Q: What is the target, and what is the starting design?

A: The target is a fungal SRF-like protein, possibly a single domain of it: MGRKKIAIKKITDERNRQVTFSKRKFGLMKKAYELSVLCGCEVGLIMFTANNKLFQYASSDIDRILLRYTEYNEPHESRTNDDIMKVNIK

The binder is a nanobody, numbered sequentially along its chain, and it starts as: QVQLVESGGGLVQAGGSLRLSCAASGLNEIVLLNGWFRQAPGKEREFVAAIFLSGREMYADSVKGRFTISRDNSKNTQYLQMNSLKPEDTAVYYCAALGIGRTPNGRISKYWGQGTQVTVSS

Structure prediction before any mutation:
Amino acid sequence: MGRKKIAIKKITDERNRQVTFSKRKFGLMKKAYELSVLCGCEVGLIMFTANNKLFQYASSDIDRILLRYTEYNEPHESRTNDDIMKVNIK
Amino acid sequence: QVQLVESGGGLVQAGGSLRLSCAASGLNEIVLLNGWFRQAPGKEREFVAAIFLSGREMYADSVKGRFTISRDNSKNTQYLQMNSLKPEDTAVYYCAALGIGRTPNGRISKYWGQGTQVTVSS
């Protein structure tokens, strides 16, 4: 059962924001790795910070994943921030 | 609104060269890749070449060594230099771009041109 322990809004303190980003980035990449291995799927993650720094994780060649995405021409599930917020309303 | 427009297609004899251009207008996103694809009559669209954000280039085996992709980010334009053309290169060539918005709510978008005909006569 989920908890609303921390408000999800932009962290105003620059140092706290950087520390939180580093920790959550690593946790996200680790989960992506686990999903790729456990479920046998190809995963790519791309993150840009507000000051235009790029971080990435990929279970395989990120460039081939990007090309595969560009060529994909079928209906697929797509989720936005609003979609995620709706799931947390209970 | 984003628009990709190809130019430089045409009729050329086997062994000849063409240079395709693709100008993007309204594209203010980070471009993760620029690409060229082609579709011959009665065939599925196939990958030709791509250049990625890193600058890495990728080519289909059928064009490797003959075609070169490049881009000029200051002009939002990508290019395909096609040398040693063969009749089997005859197709409609499409440029593509994969962009991501610069804002926190930005999303990945696929942009496609309408295509330019390349015909290589024997």
């Amino acid at each position: 059962m989920g908890r609303k322990k921390i408000a999800i809004k932009k962290i105003t303190d620059e140092r706290n924001r950087q520390v939180t980003f580093s920790k959550r980035k690593f946790g996200l990449m680790k989960k992506a790795y686990e999903l790729s291995v456990l479920c046998g799927c190809e995963v790519g993650l791309i993150m840009f910070t507000a000051n235009n720094k790029l971080f990435q994780y990929a279970s395989s060649d990120i460039d081939r994943i990007l090309l595969r995405y560009t060529e994909y021409n079928e209906p697929h599930e797509s989720r936005t921030n609003d979609d995620i917020m709706k799931v947390n309303i209970k | 609104q984003v628009q990709l427009v190809e130019s430089g297609g045409g009729l050329v004899q086997a062994g000849g060269s063409l240079r395709l251009s693709c100008a993007a207008s309204g594209l203010n996103e980070i471009v993760l890749l620029n690409g060229w694809f082609r579709q011959a009559p009665g065939k599925e669209r196939e990958f030709v070449a791509a250049i990625f954000l890193s600058g890495r280039e990728m080519y289909a085996d059928s064009v490797k060594g003959r075609f070169t992709i490049s881009r000029d980010n200051s002009k939002n334009t990508q290019y395909l230099q096609m040398n040693s053309l063969k009749p089997e290169d005859t197709a409609v060539y499409y440029c593509a771009a994969l962009g991501i918005g610069r804002t926190p709510n930005g999303r990945i978008s696929k942009y496609w041109g309408q295509g330019t005909q390349v015909t290589v006569s024997s």

The structures and binding effects described here may be plausible, but they are computed, not measured.

Q: How does it sit on the target?

A: Mostly along a helix. The nanobody's Leu32, Leu33, Leu98 and Ile108 cover the target's Leu66 and Tyr69, while framework residues Phe37, Phe47 and Trp112 lie against the stretch from Leu67 to Glu71. Its Ile30, Leu32 and Ile100 gather around the target's Phe48, on a strand.

In CDR2, Phe52 and Met58 rest on the target's Asp63, and Arg56 forms salt bridges with Asp61 and Asp63. In CDR3, Asn105 hydrogen-bonds to the target's Asn81, and Lys110 to the backbone of Tyr69 and Tyr72. Each new design is compared with the parent, meaning the best design so far.

Q: What do L53Y, I100M, T103G and N105R do together?

A: This design comes out ahead in the prediction and becomes the parent. In CDR2, Leu53 only grazes the target's Phe48 and Leu54, whereas the larger tyrosine ring lies against both. In CDR3, Met100 keeps the contact with Phe48, and Arg105 trades the Asn81 hydrogen bond for a salt bridge with the target's Asp82. Position 103 has no steady contact either way, and Arg56 now sits near the target's like-charged Arg64. Fuller hydrophobic packing may help, but this design cannot apportion the credit.

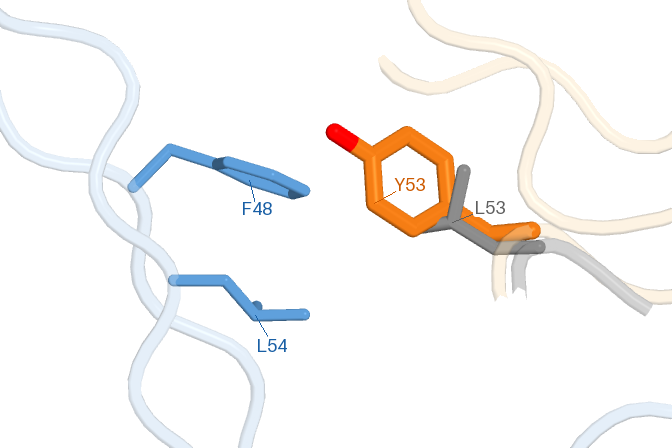
L53Y beside the target's Phe48 and Leu54, with the old side chain in gray, the new one in orange and target residues in blue. Each close-up shows one of several predicted models, with close polar atoms joined by dashes; the text goes by what most predictions agree on, which may be fewer bonds.

Q: What about E57L, in CDR2?

A: It comes out level in the prediction, so the parent stays. Neither glutamate nor leucine makes lasting contact with the target, which probably explains why losing the charge matters so little.

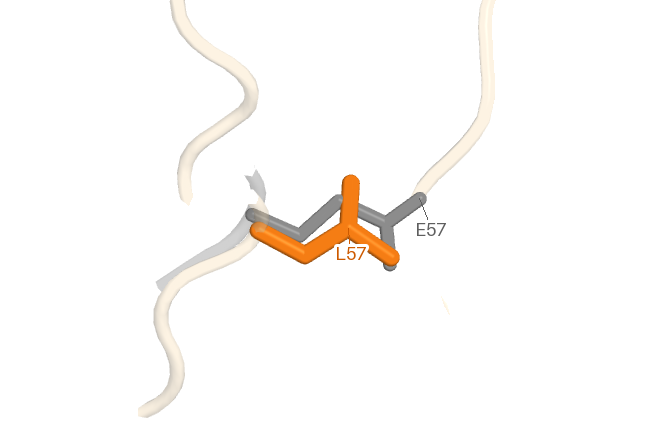
E57L, with no target residue near enough to be drawn.

Q: And F52Y?

A: The design is predicted to bind far worse and is dropped. Phe52 rests on the target's Asp63. Tyrosine keeps that contact, hydrogen-bonds to the Asp63 backbone and reaches Leu66, and Arg56 is no longer close to the target's Arg64. These apparent gains do not explain the loss. Perhaps the hydroxyl is costly to bury or accommodate here.

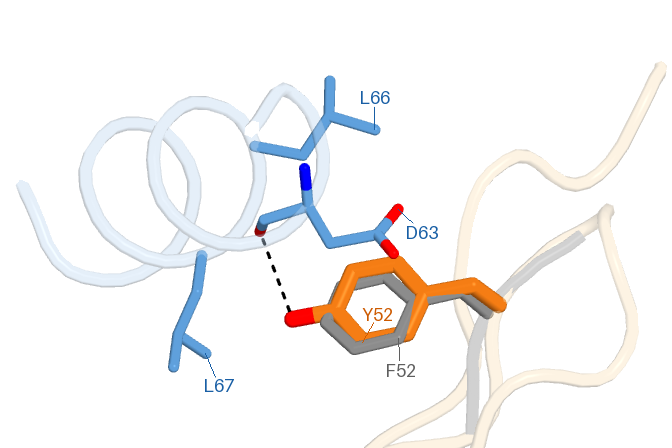
F52Y with the target's Asp63, Leu66 and Leu67.

Q: What happens with M100I?

A: Restoring isoleucine puts the design behind in the prediction, so methionine stays. Met100 lies against the target's Phe48, but Ile100 does not hold that contact in this background, and the binder's Pro104 loses its backbone hydrogen bond to the target's Asn81. A long, unbranched side chain may reach the ring while letting CDR3 settle more comfortably.

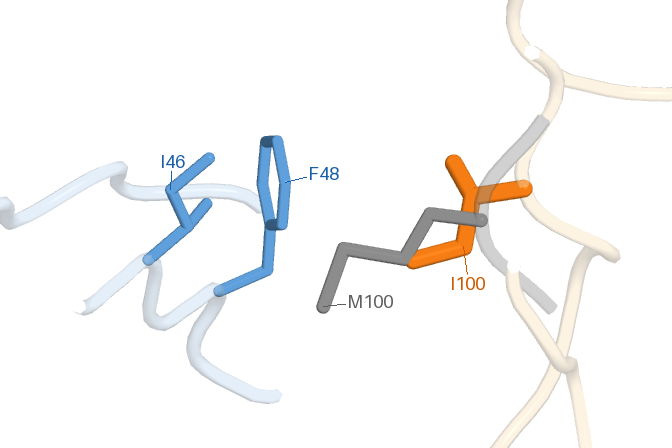
M100I near the target's Ile46 and Phe48.

Q: How do L32R, L33R, L98V and I108M fare?

A: They come out far behind in the prediction and are discarded. No reliable binding arrangement emerges, so the new contacts are unknown. In the parent, these CDR1 and CDR3 residues cover the target's Phe48, Leu66, Tyr69 and Thr70. Burying arginines on that largely hydrophobic surface is a likely problem, though no substitution is isolated.

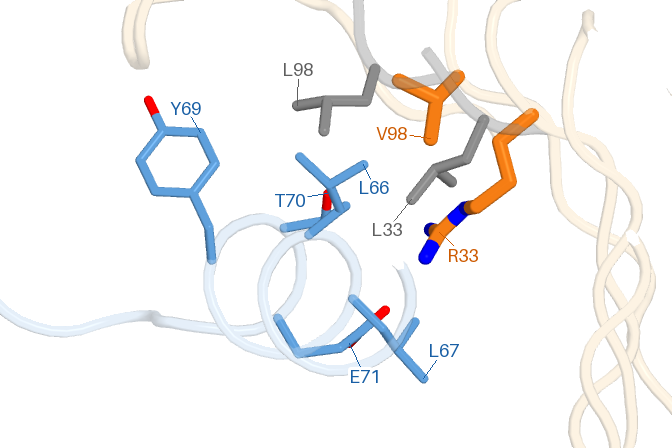
L33R and L98V with the target's Leu66, Leu67, Tyr69, Thr70 and Glu71.

Q: What if M100I is paired with R105N?

A: The pair is predicted to bind worse, and the parent is unchanged. Ile100 only brushes the target's Phe48, while Asn105 gives up the Asp82 salt bridge and scarcely reaches Asn81. Since M100I also falls behind alone, this says little about position 105.

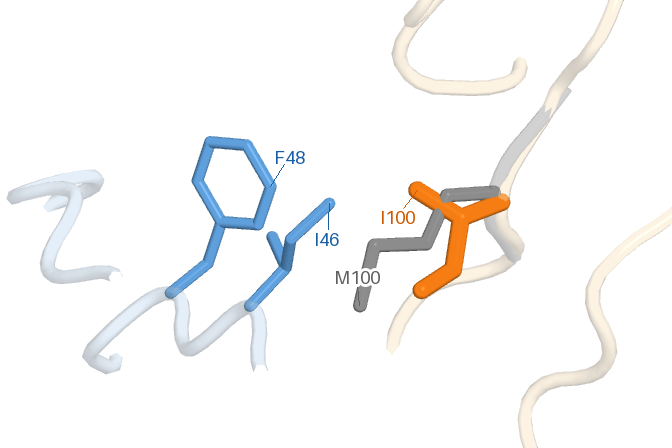
M100I alongside the target's Ile46 and Phe48.

Q: What comes of F52H, R56N, M58Q and I108Y?

A: The prediction puts this design far behind, with no dependable placement on the target, and it is set aside. The CDR2 substitutions remove the charge that pairs with the target's Asp61 and Asp63, and make the side chains against Asp63 and Arg64 more polar. Tyr108 adds bulk where isoleucine meets the target's Tyr69. Any of these could contribute.

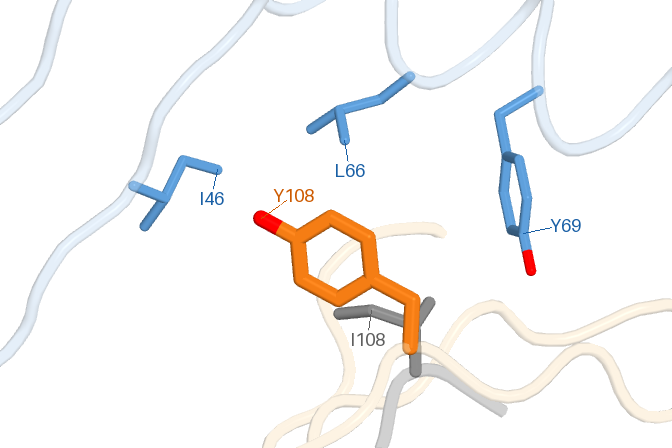
I108Y with the target's Ile46, Leu66 and Tyr69.

Q: And I30K with L33Y, both in CDR1?

A: This design is predicted to bind far worse and is not kept. Its position on the target is uncertain. In the parent, Ile30 touches the target's Phe48, and Leu33 sits against Leu66 and Thr70. A charge at the first site or a bulky ring at the second could disturb that packing.

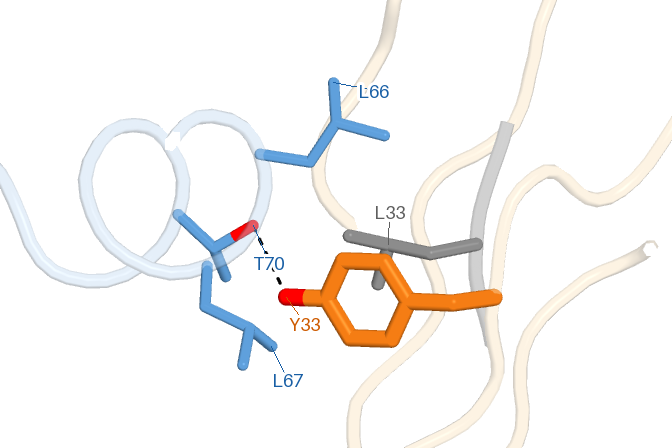
L33Y beside the target's Leu66, Leu67 and Thr70.

Q: What do G99A and R107Q do in CDR3?

A: They come out ahead in the prediction, and both pass into the new parent. The contacts offer little explanation: neither Gly99 nor Ala99 steadily touches the target, and Gln107 only skims the target's Thr80, where arginine had no stable partner. Alanine may stiffen the loop, or shedding an unpaired charge may help.

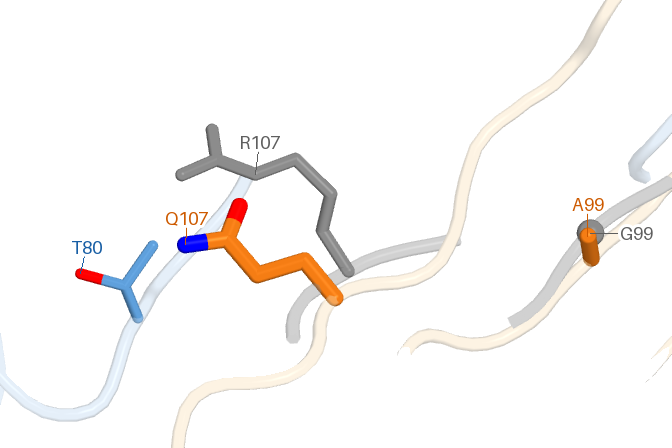
R107Q and G99A with the target's Thr80.

Q: How about L32I and K110R?

A: Although both are conservative, the design is predicted to bind far worse and is dropped. Ile32 keeps the target's Leu66 but exchanges Phe48 for Ile46. Arg110 preserves lysine's contacts with the target's Tyr69, Thr70 and Tyr72, and adds a hydrogen bond to His76. Losing Phe48 or fitting in arginine's broader tip could be costly, but the two effects cannot be separated.

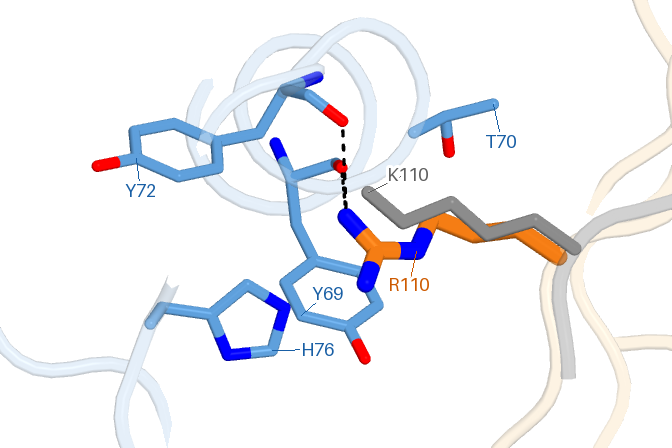
K110R with the target's Tyr69, Thr70, Tyr72 and His76.

Q: What about I30L and K110L?

A: This pair lands far behind in the prediction, leaving the parent in place. Leu30 still meets the target's Phe48. Leu110 touches Thr70, but loses the packing on Tyr69 and cannot hydrogen-bond to the Tyr69 and Tyr72 backbone. The binder's Phe37 also shifts from the target's Leu67 toward Thr70, and Phe52 picks up Leu66. The missing hydrogen bonds are the likeliest cause, though I30L may contribute.

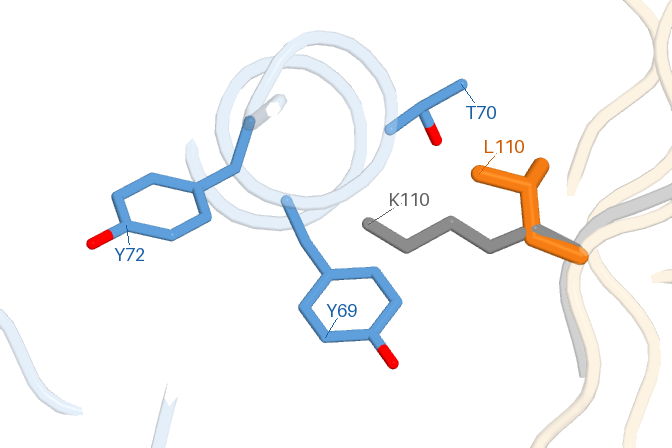
K110L with the target's Tyr69, Thr70 and Tyr72.

Q: And K110Y alone?

A: It is predicted to bind far worse, so lysine stays. Tyrosine lies against the target's Tyr69 but loses Thr70 and the backbone hydrogen bonds. Added packing, of Phe37 on the target's Thr70 and Gln107 on Thr80, does not compensate. Lysine seems well suited here because its slender chain lies along the end of the helix and offers an amino group to backbone carbonyls.

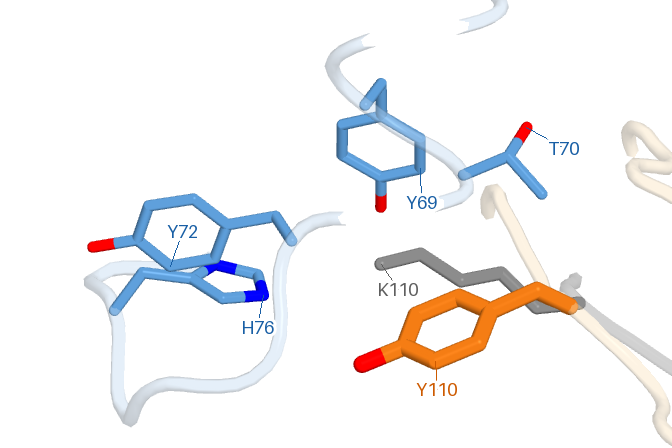
K110Y with the target's Tyr69, Thr70, Tyr72 and His76.

Q: What is the effect of I30T, Y53M, R56Y and L98Q?

A: The design comes out far behind in the prediction, without a trustworthy docked position, and is discarded. It alters the side chains on the target's Phe48 and Leu54, removes the charge facing Asp61 and Asp63, and puts a polar group where leucine covered Leu66 and Tyr69. With so much changed, blame cannot be assigned.

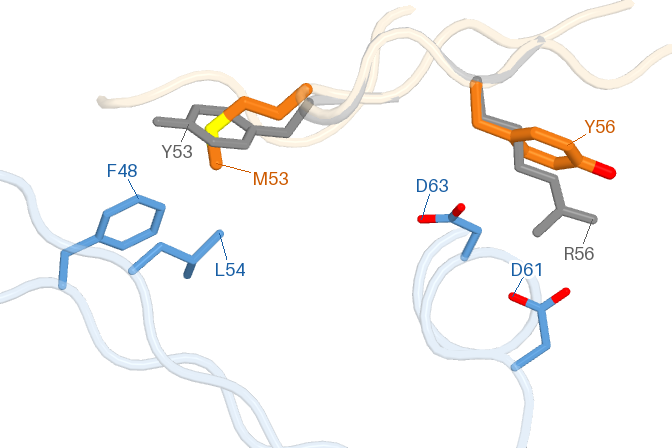
R56Y and Y53M, overlaid on the parent's pose, with the target's Phe48, Leu54, Asp61 and Asp63.

Q: What does R56V do by itself?

A: It is predicted to bind worse, and arginine is retained. Valine is short and neutral, so it hardly reaches the target's Asp63 and forms no salt bridge with it or with Asp61. This acidic patch appears to favor a long, positively charged partner.

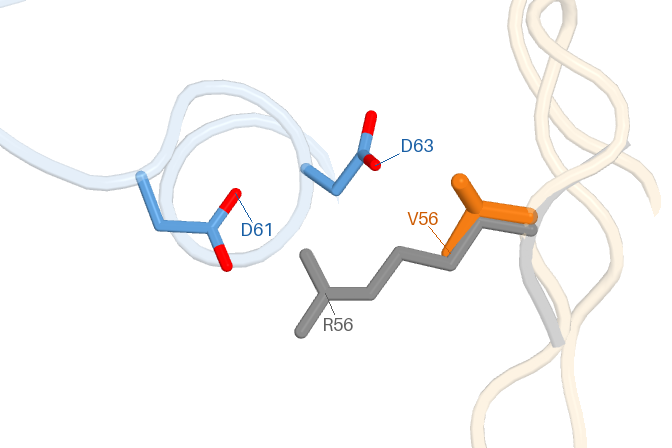
R56V with the target's Asp61 and Asp63.

Q: And Y53F with R56G?

A: These come out behind in the prediction and are not carried forward. Phe53 covers the target's Phe48 and Leu54 as tyrosine does, while Gly56 loses touch with the aspartates. As with valine, the lost salt bridges could account for the result. The tyrosine hydroxyl may be dispensable, but that is not tested alone.

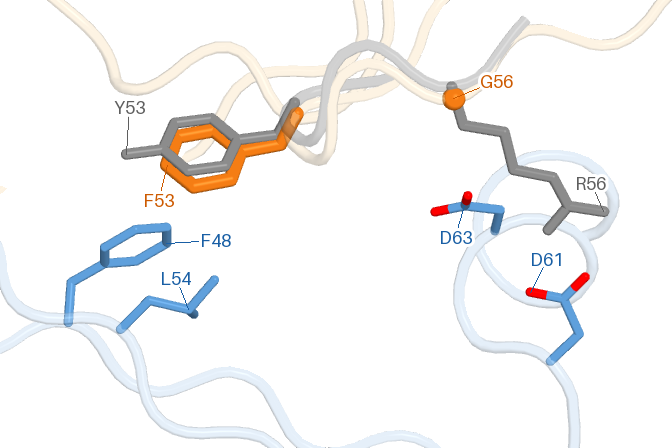
Y53F and R56G with the target's Phe48, Leu54, Asp61 and Asp63.

Q: How does the combination A50N, Y53H, S54L and K110F do?

A: It is predicted to bind far worse and is dropped, with no convincing complex to inspect. In the parent, Ala50 has no steady target contact and Ser54 only grazes the target's Asp63. Histidine offers the target's Phe48 and Leu54 a smaller, more polar ring, and Phe110 cannot supply lysine's hydrogen bonds. That fits the other losses at position 110 without proving the cause.

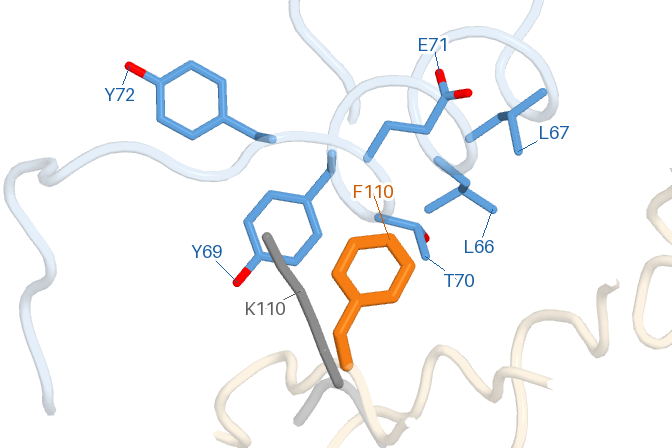
K110F, overlaid on the parent's pose, with the target's Leu66, Leu67, Tyr69, Thr70, Glu71 and Tyr72.

Q: What about A50N, F52A, S54H and M58T?

A: This reworked CDR2 falls far behind in the prediction and is not kept. Its placement is again unresolved. Ala52 and Thr58 shorten the side chains that rest on the target's Asp63 and Arg64, which could leave gaps, while the larger residues at 50 and 54 could crowd the loop.

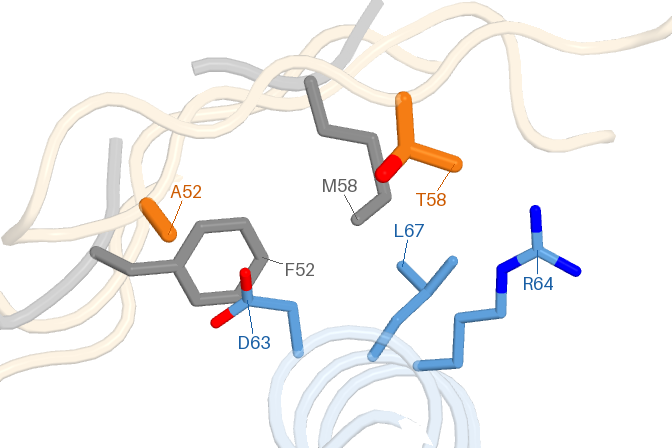
M58T and F52A with the target's Asp63, Arg64 and Leu67.

Q: What happens with F52M?

A: It is predicted to bind about as well as the parent, which keeps phenylalanine. Methionine holds the contact with the target's Asp63 and adds Leu66. Its neighbors adjust: Leu33 gains the target's Leu67, Phe37 moves from Leu67 toward Thr70, and Met58 replaces Arg56 in packing against Asp63. Taken with F52Y, this suggests the site needs nonpolar bulk more than an aromatic ring.

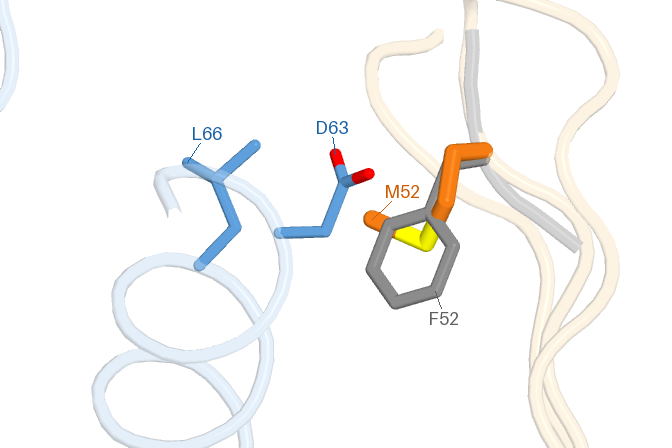
F52M with the target's Asp63 and Leu66.

Q: And R105N on its own?

A: It comes out ahead in the prediction and becomes the parent. The salt bridge with the target's Asp82 gives way to a hydrogen bond with Asn81, as in the starting design. An exposed salt bridge often gains little over contact with water, so the compact amide may be the better fit. The earlier design with R105N also carried Ile100 and lacked Ala99 and Gln107, which may explain its different result.

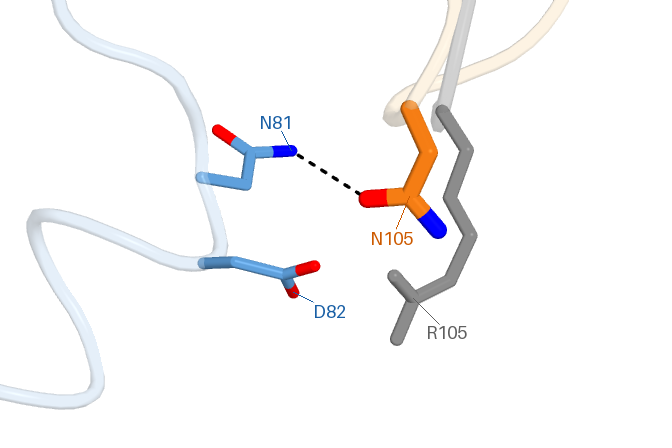
R105N with the target's Asn81 and Asp82.

Q: Which design is best overall?

A: That last one, which carries L53Y, G99A, I100M, T103G and R107Q relative to the start. It is predicted to bind far better than the starting design, and its interface is modelled with confidence. Its sequence is: QVQLVESGGGLVQAGGSLRLSCAASGLNEIVLLNGWFRQAPGKEREFVAAIFYSGREMYADSVKGRFTISRDNSKNTQYLQMNSLKPEDTAVYYCAALAMGRGPNGQISKYWGQGTQVTVSS

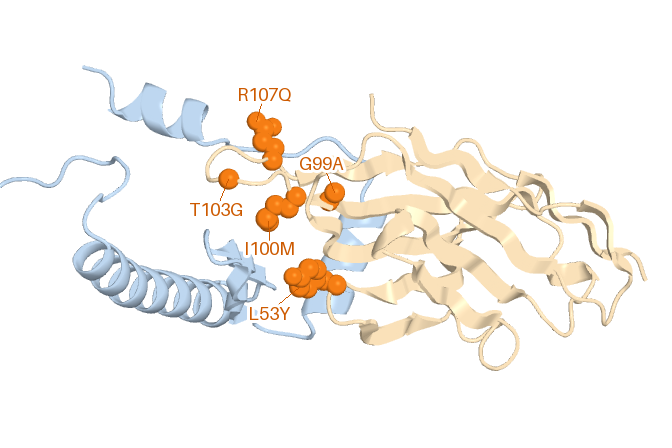
The whole final complex, with the target in pale blue, the binder in pale orange and side chains that differ from the start as orange spheres.

Q: What does this target want from a binder?

A: The predictions favor hydrophobic cover for the target's Phe48, Leu54, Leu66, Leu67 and Tyr69. The binder provides it with aliphatic side chains at 30, 32, 33, 98 and 108, framework phenylalanines at 37 and 47, an aromatic ring at 53, and methionine rather than isoleucine at 100. Phenylalanine or methionine suits position 52, against the target's Asp63, with Met58 nearby on Arg64.

Around that core, they favor specific polar partners: Lys110 for the backbone of the target's Tyr69 and Tyr72, Arg56 for its Asp61 and Asp63, and Asn105 for its Asn81. Ala99 and Gln107 are favored as a pair, while position 57 tolerates glutamate or leucine.

They argue against replacing Lys110, shortening and neutralizing Arg56, or putting tyrosine at 52. Charged or polar residues in the hydrophobic core also look risky, though that evidence comes from combined substitutions. An extra hydrogen bond or salt bridge does not by itself make a design predicted to bind better.